Engineer: The target is an anti-sigma factor antagonist from Pseudomonadota: MAMQINTSTAGDKAIIRLAGRFDFNDHRTFKMNYEPLLLLATVKTLEIDMEGIEYLDSSALGMMMLLRERSQAVGKTVVLSKPSSTVAQVLDIANFSKLFTITK

The starting nanobody, numbered sequentially, is: QVQLVQSGGGLVQAGGSLRLSCAASVRLLDILVVGWYRQAPGKQRELVADIFNKGNTGYADSGKGRFTISRDNAKNTVYLQMNRLKPEDTAVYYCHALIVTGTFKGAWGQGTQVTVSS

The predicted pose of the binder on its target:
């Protein structure tokens, strides 16, 4: 199942909701959805809502790290939310808690 | 500027074995994860196996039980041992490295063809 992505804003937070498979093939779509959010002066936090994610590969890890780098360059932070137990294991192996705030 | 140089592909009969190599220009301990991907004609590129700098490994269902990922830190090389090869394993295989030190960097190997004949 291809990645599904939806964005919205609430106050100073932008939410990027992901569902399905987030893998190598989704890099352009992911970037096209987050880049406009980086331009919003009122947004201070980008939340990646992972509740719908069934699968991540190592390329997806890299795409999230690139988003973090670009967000920091414009003074914004990235939070990861609602990973499944399977996804949370991948994030733990990758030590993503050292890079991101991860919420349940 | 991490460079990944691949070797070990080729033509093999079904049931045979190949070992793919991916030599990195930096120490493997400085790479968070190395993954082997493959892309068959007309299909999307997919992860086959990966190995993290901590040593954790993962395998896609398509190669589980037949493929083994391993590494030699002294040679800065990651291997994919592929046994009991099937025609559906025919693809171009790519290694990918995700580096976390300093600025984010991802790198891809040049690709190697694996062809499994029946």
């Amino acid at each position: 199942m291809a990645m599904q992505i939806n964005t919205s804003t609430a106050g100073d937070k932008a939410i990027i909701r992901l569902a399905g498979r987030f893998d190598f093939n989704d890099h352009r779509t992911f970037k096209m959805n987050y880049e406009p959010l980086l331009l919003l002066a009122t947004v201070k936090t980008l939340e990646i809502d992972m509740e719908g994610i069934e699968y991540l590969d190592s390329s997806a890890l890299g795409m999230m790290m690139l988003l973090r780098e670009r967000s920091q360059a414009v003074g914004k932070t990235v939070v990861l939310s609602k990973p499944s137990s399977t996804v949370a294991q991948v994030l733990d192996i990758a030590n993503f808690s050292k890079l991101f705030t991860i919420t349940k | 500027q991490v460079q990944l140089v691949q070797s070990g592909g080729g033509l093999v009969q079904a049931g045979g074995s190949l070992r793919l190599s991916c030599a990195a220009s930096v120490r493997l301990l400085d790479i968070l994860v190395v993954g082997w991907y493959r892309q068959a004609p007309g299909k999307q590129r997919e992860l086959v196996a990966d190995i993290f700098n901590k040593g954790n490994t993962g395998y896609a269902d398509s190669g589980k039980g037949r493929f083994t990922i391993s590494r030699d830190n002294a040679k800065n090389t990651v291997y994919l041992q592929m046994n009991r090869l099937k025609p559906e394993d025919t693809a171009v295989y790519y290694c990918h490295a995700l580096i976390v030190t300093g600025t984010f960097k991802g790198a891809w190997g040049q690709g190697t063809q694996v062809t499994v004949s029946s």

Analyst: Every structure and shift in binding here is a prediction, not a measurement.

Engineer: What does K54Y/H96L do to the binder?

Analyst: It is expected to hurt badly. Lys54 in CDR2 hydrogen-bonds to target Asn95, while His96 in CDR3 grazes target Ser58 and Ser59. With both replaced, no reliable binding arrangement emerges. Losing polar groups beside polar partners may be why.

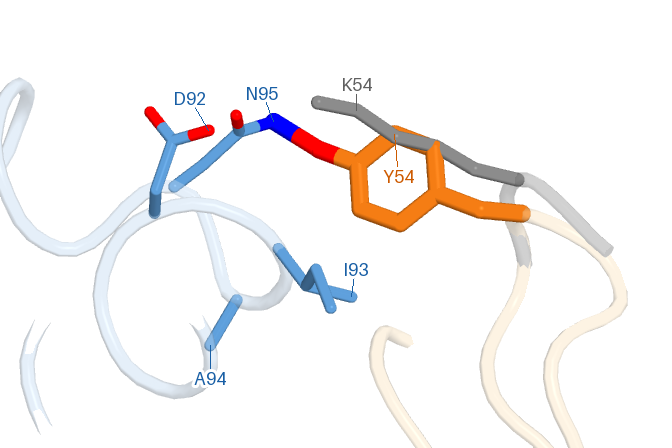
K54Y near target Asp92 and Asn95, with the old side chain gray, the new one orange and target residues blue. Dashes in these pictures mark polar contacts in a single prediction; the discussion ignores those that don't recur across predictions.

Engineer: And H96Q/T103K, in CDR3?

Analyst: That scores level with the starting design, which stays. Gln96 brushes only target Ser59. Thr103 rests against target Glu69, but Lys103 hardly reaches it despite their opposite charges. Elsewhere, contact gains and losses may cancel.

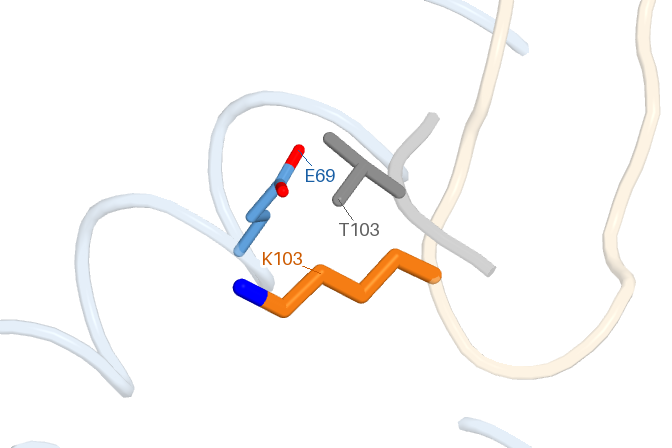
T103K beside target Glu69.

Engineer: How about V34M/K105D?

Analyst: This candidate scores above the start, so both changes carry forward. Neither position 34 in CDR1 nor 105 in CDR3 steadily touches the target, before or after, so the contacts don't explain the gain.

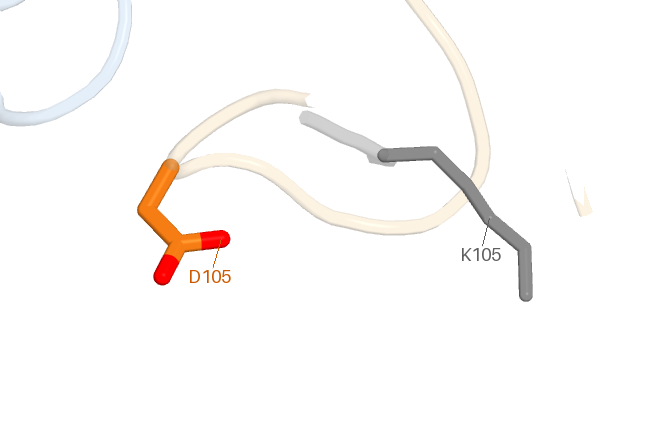
K105D, with the old binder overlaid on the new pose and no target residue near enough to draw.

Engineer: What happens with K54R/G58I, in CDR2?

Analyst: It is expected to help, and becomes the best design so far. Lys54 was by now hydrogen-bonding to target Asn95 and the backbone of Asp92; Arg54 keeps only the backbone bond. Binder Ile58 meets target Val90, where glycine made no steady contact, and binder Asp50 gains a hydrogen bond to target Ser58. These additions may outweigh the loss, though neither change is isolated.

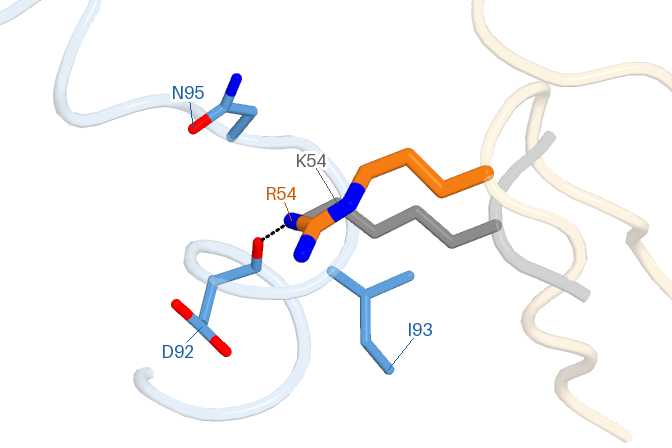
K54R near target Asp92, Ile93 and Asn95.

Engineer: Where does V33T/G102N land?

Analyst: Below the best design so far. Thr33 in CDR1 lies against target Ser58 as valine does, and position 102 in CDR3 still just skims target Glu69. The contacts offer no explanation, though replacing glycine can restrict a loop's shape.

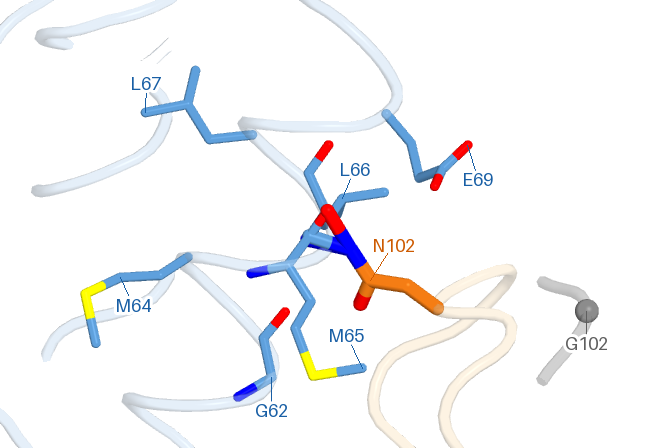
G102N near target Met65, Leu66 and Glu69, with the old binder overlaid on the new pose.

Engineer: And N56P/L98I?

Analyst: The pair scores far below the best design so far, and its placement becomes uncertain. Asn56 in CDR2 normally leans on target Ile93, and Leu98 in CDR3 on target Leu61, Gly62 and Met65. Proline could distort its loop, or isoleucine's earlier branching could fit the helix poorly.

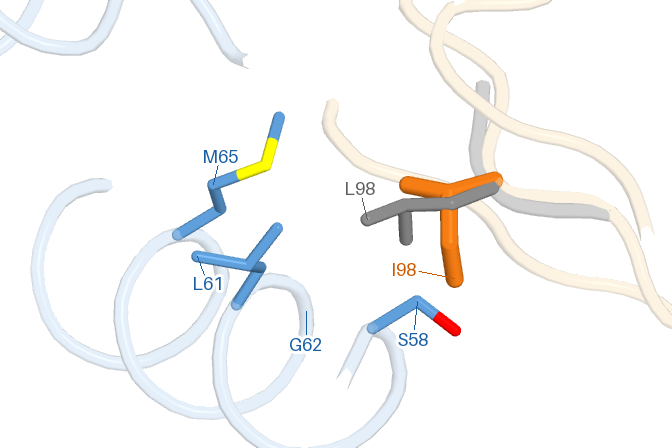
L98I near target Leu61, Gly62 and Met65, with the variant overlaid on the earlier design's pose.

Engineer: What about R54N/L98A?

Analyst: It is expected to hurt severely, and the model cannot settle on a complex. Asparagine may be too short for Arg54's bond to the target Asp92 backbone, while alanine removes most of the hydrophobic surface Leu98 presents to the target helix.

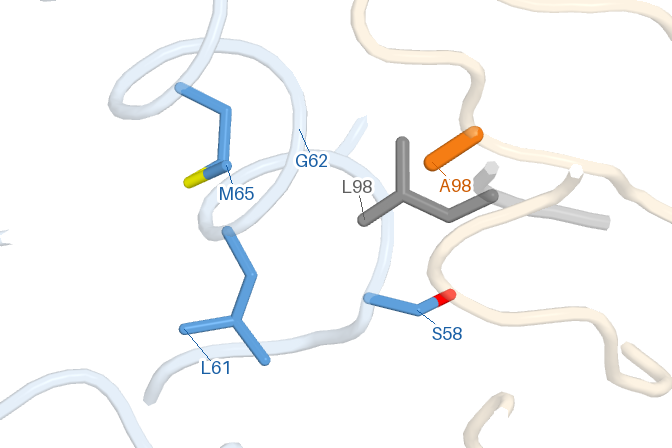
L98A near target Leu61, Gly62 and Met65.

Engineer: How does R54Y/T103R fare?

Analyst: It scores far below the best design so far, with no dependable docking. Thr103 now only grazes target Glu69, whereas Arg54 bonds to the target Asp92 backbone. Both candidates with Tyr54 fall sharply, suggesting a rigid ring suits this spot poorly, though each has another change.

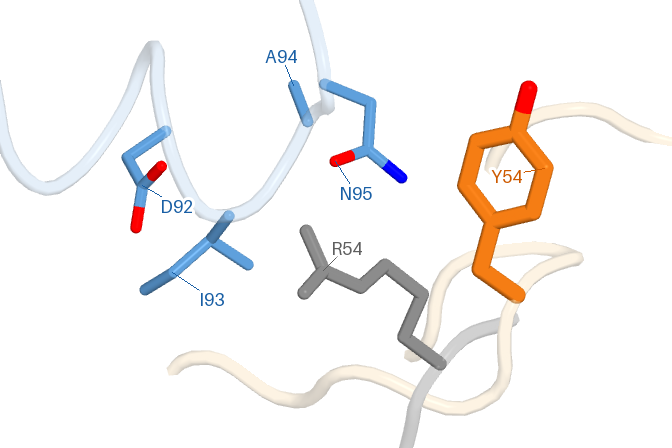
R54Y near target Asp92, Ile93 and Asn95.

Engineer: And G102K/T103N?

Analyst: It is expected to make little difference, and isn't kept. Both binder positions give up their faint contact with target Glu69, which suggests that contact contributes little. Again, a nearby lysine forms no steady salt bridge.

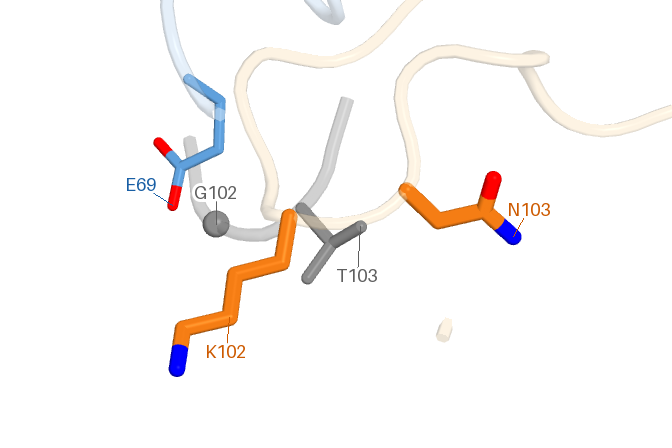
G102K and T103N near target Glu69.

Engineer: What comes of L32M/F52M?

Analyst: A score far below the best design so far, and no trustworthy placement. Leu32 in CDR1 sits against target Met65 and Ala94, and Phe52 in CDR2 covers target Leu61, Ile93 and Ala94. Methionine is also hydrophobic, but its flexible chain may not reproduce those shapes.

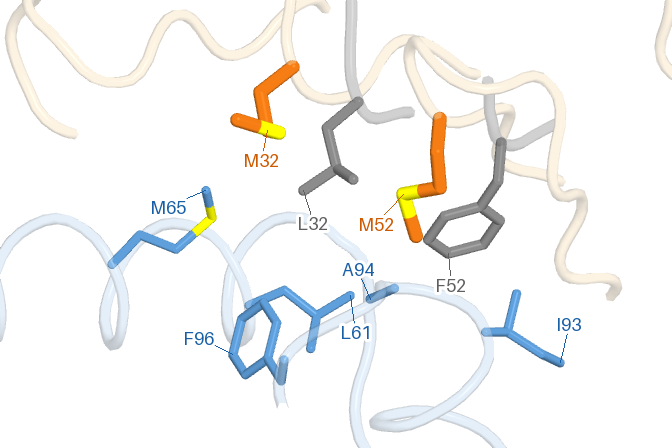
L32M and F52M near target Leu61, Met65, Ile93 and Ala94.

Engineer: What about D50N/R54K, in CDR2?

Analyst: That is expected to hurt greatly, leaving the complex ill-defined. Asp50 accepts a hydrogen bond from target Ser58, and Arg54 donates one to the target Asp92 backbone. Lys54 makes that bond in an earlier design, so suspicion falls on losing Asp50's carboxylate, though the surroundings differ.

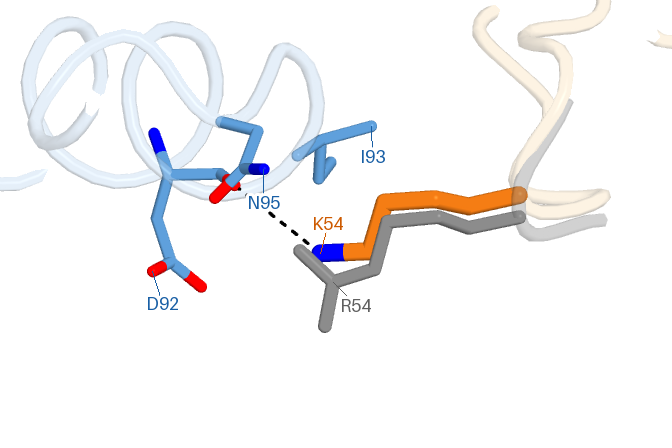
R54K near target Asp92, Ile93 and Asn95.

Engineer: And F52Y/L98F?

Analyst: It scores far below the best design so far. Tyr52 retains phenylalanine's contacts with target Leu61, Ile93 and Ala94. Phe98 keeps target Gly62 but loses Leu61 and Met65, and binder His96 slips off target Ser58. The larger ring at 98 may fit badly, although Tyr52's hydroxyl could also be costly on a hydrophobic patch.

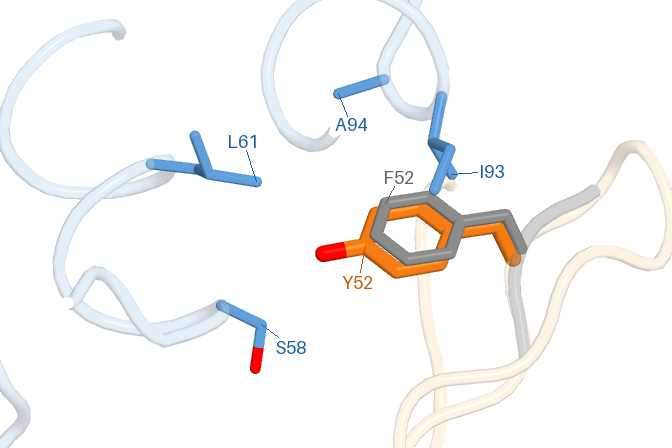
F52Y near target Leu61, Ile93 and Ala94.

Engineer: How does I99V/T101A do, in CDR3?

Analyst: It is expected to help, and both changes are kept. Ile99 only skims target Met65, and Val99, Thr101 and Ala101 make no steady contact. Elsewhere, binder Tyr37 gains contact with target Ser59, Val100 with Met65 and Phe104 with Gly62, while binder Leu98 loses Met65. The smaller side chains may let the loop settle differently.

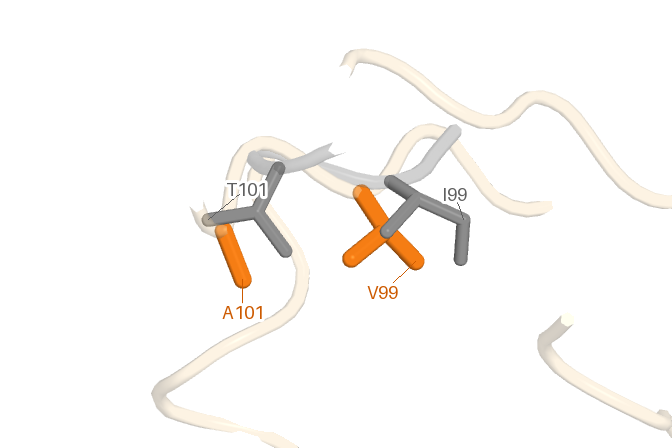
I99V and T101A, with no target residue near enough to draw.

Engineer: And L98I/T103G?

Analyst: This scores below the best design so far. Ile98 keeps target Gly62 but loses Leu61, while Gly103 brushes target Glu69 much as threonine does. Binder Tyr37, His96 and Val100 also lose contacts. Leucine's shape appears to fit better, though glycine could also loosen the loop.

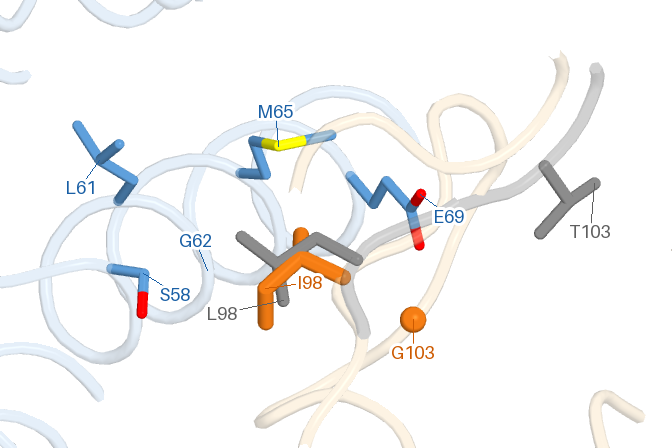
L98I and T103G near target Leu61, Gly62 and Glu69.

Engineer: What does I58D/L98F do?

Analyst: It is expected to hurt heavily, and no convincing arrangement appears. Binder Ile58 now lightly touches target Val90, so aspartate would put a charge near a hydrophobic side chain. Phenylalanine may again be too bulky where Leu98 meets target Leu61 and Gly62.

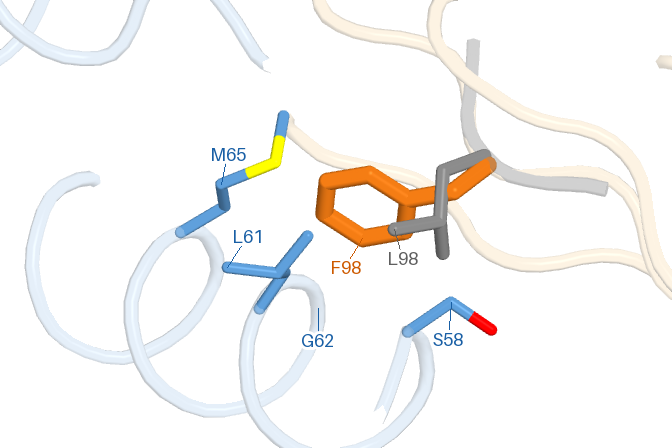
L98F near target Leu61, Gly62 and Met65, with the variant overlaid on the earlier design's pose.

Engineer: And L32K/V100N?

Analyst: It scores below the best design so far. Like leucine, binder Lys32 contacts target Met65; it also reaches Phe96 and trades packing against Ala94 for a bond to its backbone. Binder Asn100 largely loses valine's hold on target Met65. Binder Leu98 regains Met65, but Tyr37 and Phe104 lose contacts. The target's methionine probably prefers nonpolar neighbors.

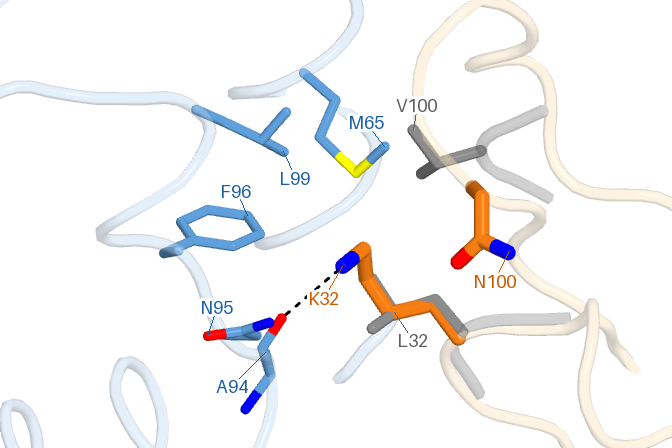
L32K and V100N near target Met65, Ala94 and Phe96.

Engineer: Which design comes out best overall?

Analyst: The one carrying V34M/K54R/G58I/I99V/T101A/K105D, which scores far above the start and has a confidently predicted interface. Its sequence is: QVQLVQSGGGLVQAGGSLRLSCAASVRLLDILVMGWYRQAPGKQRELVADIFNRGNTIYADSGKGRFTISRDNAKNTVYLQMNRLKPEDTAVYYCHALVVAGTFDGAWGQGTQVTVSS

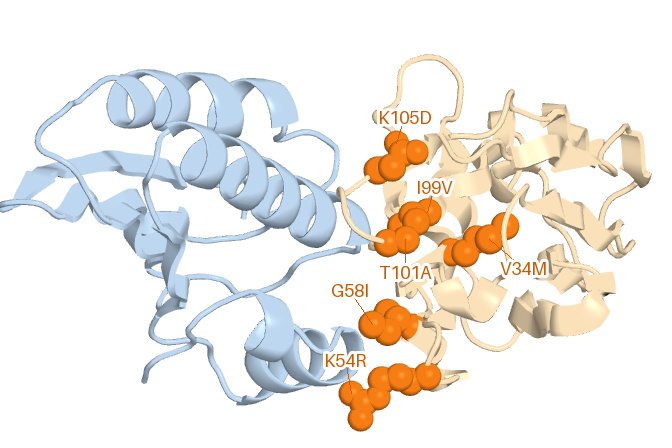
The final complex, with the target pale blue, the binder pale orange and side chains differing from the start as orange spheres.

Engineer: What does this target want from a binder?

Analyst: The predictions favor well-fitted hydrophobic side chains against its helices. Binder Leu98 meets target Leu61 and Gly62, and Phe52 covers target Leu61, Ile93 and Ala94. Binder Leu32, Val100 and Phe104 surround target Met65. The framework participates too, with binder Tyr37, Arg45 and Trp108 against target Phe24.

Polar anchors complete the modelled interface: binder Tyr37 bonds to target Asp57, Ser58 and Ser59, and binder Asp50 to target Ser58. A long, positive side chain at binder position 54 reaches the target Asp92 backbone.

The predictions discourage resizing or reshaping Leu98, replacing Phe52, neutralizing Asp50, putting tyrosine at 54, or placing polar groups beside target Met65. Adding positive charge near target Glu69 shows no benefit, while changes away from direct contact can help. Because the changes come in pairs, each single-position preference remains an inference.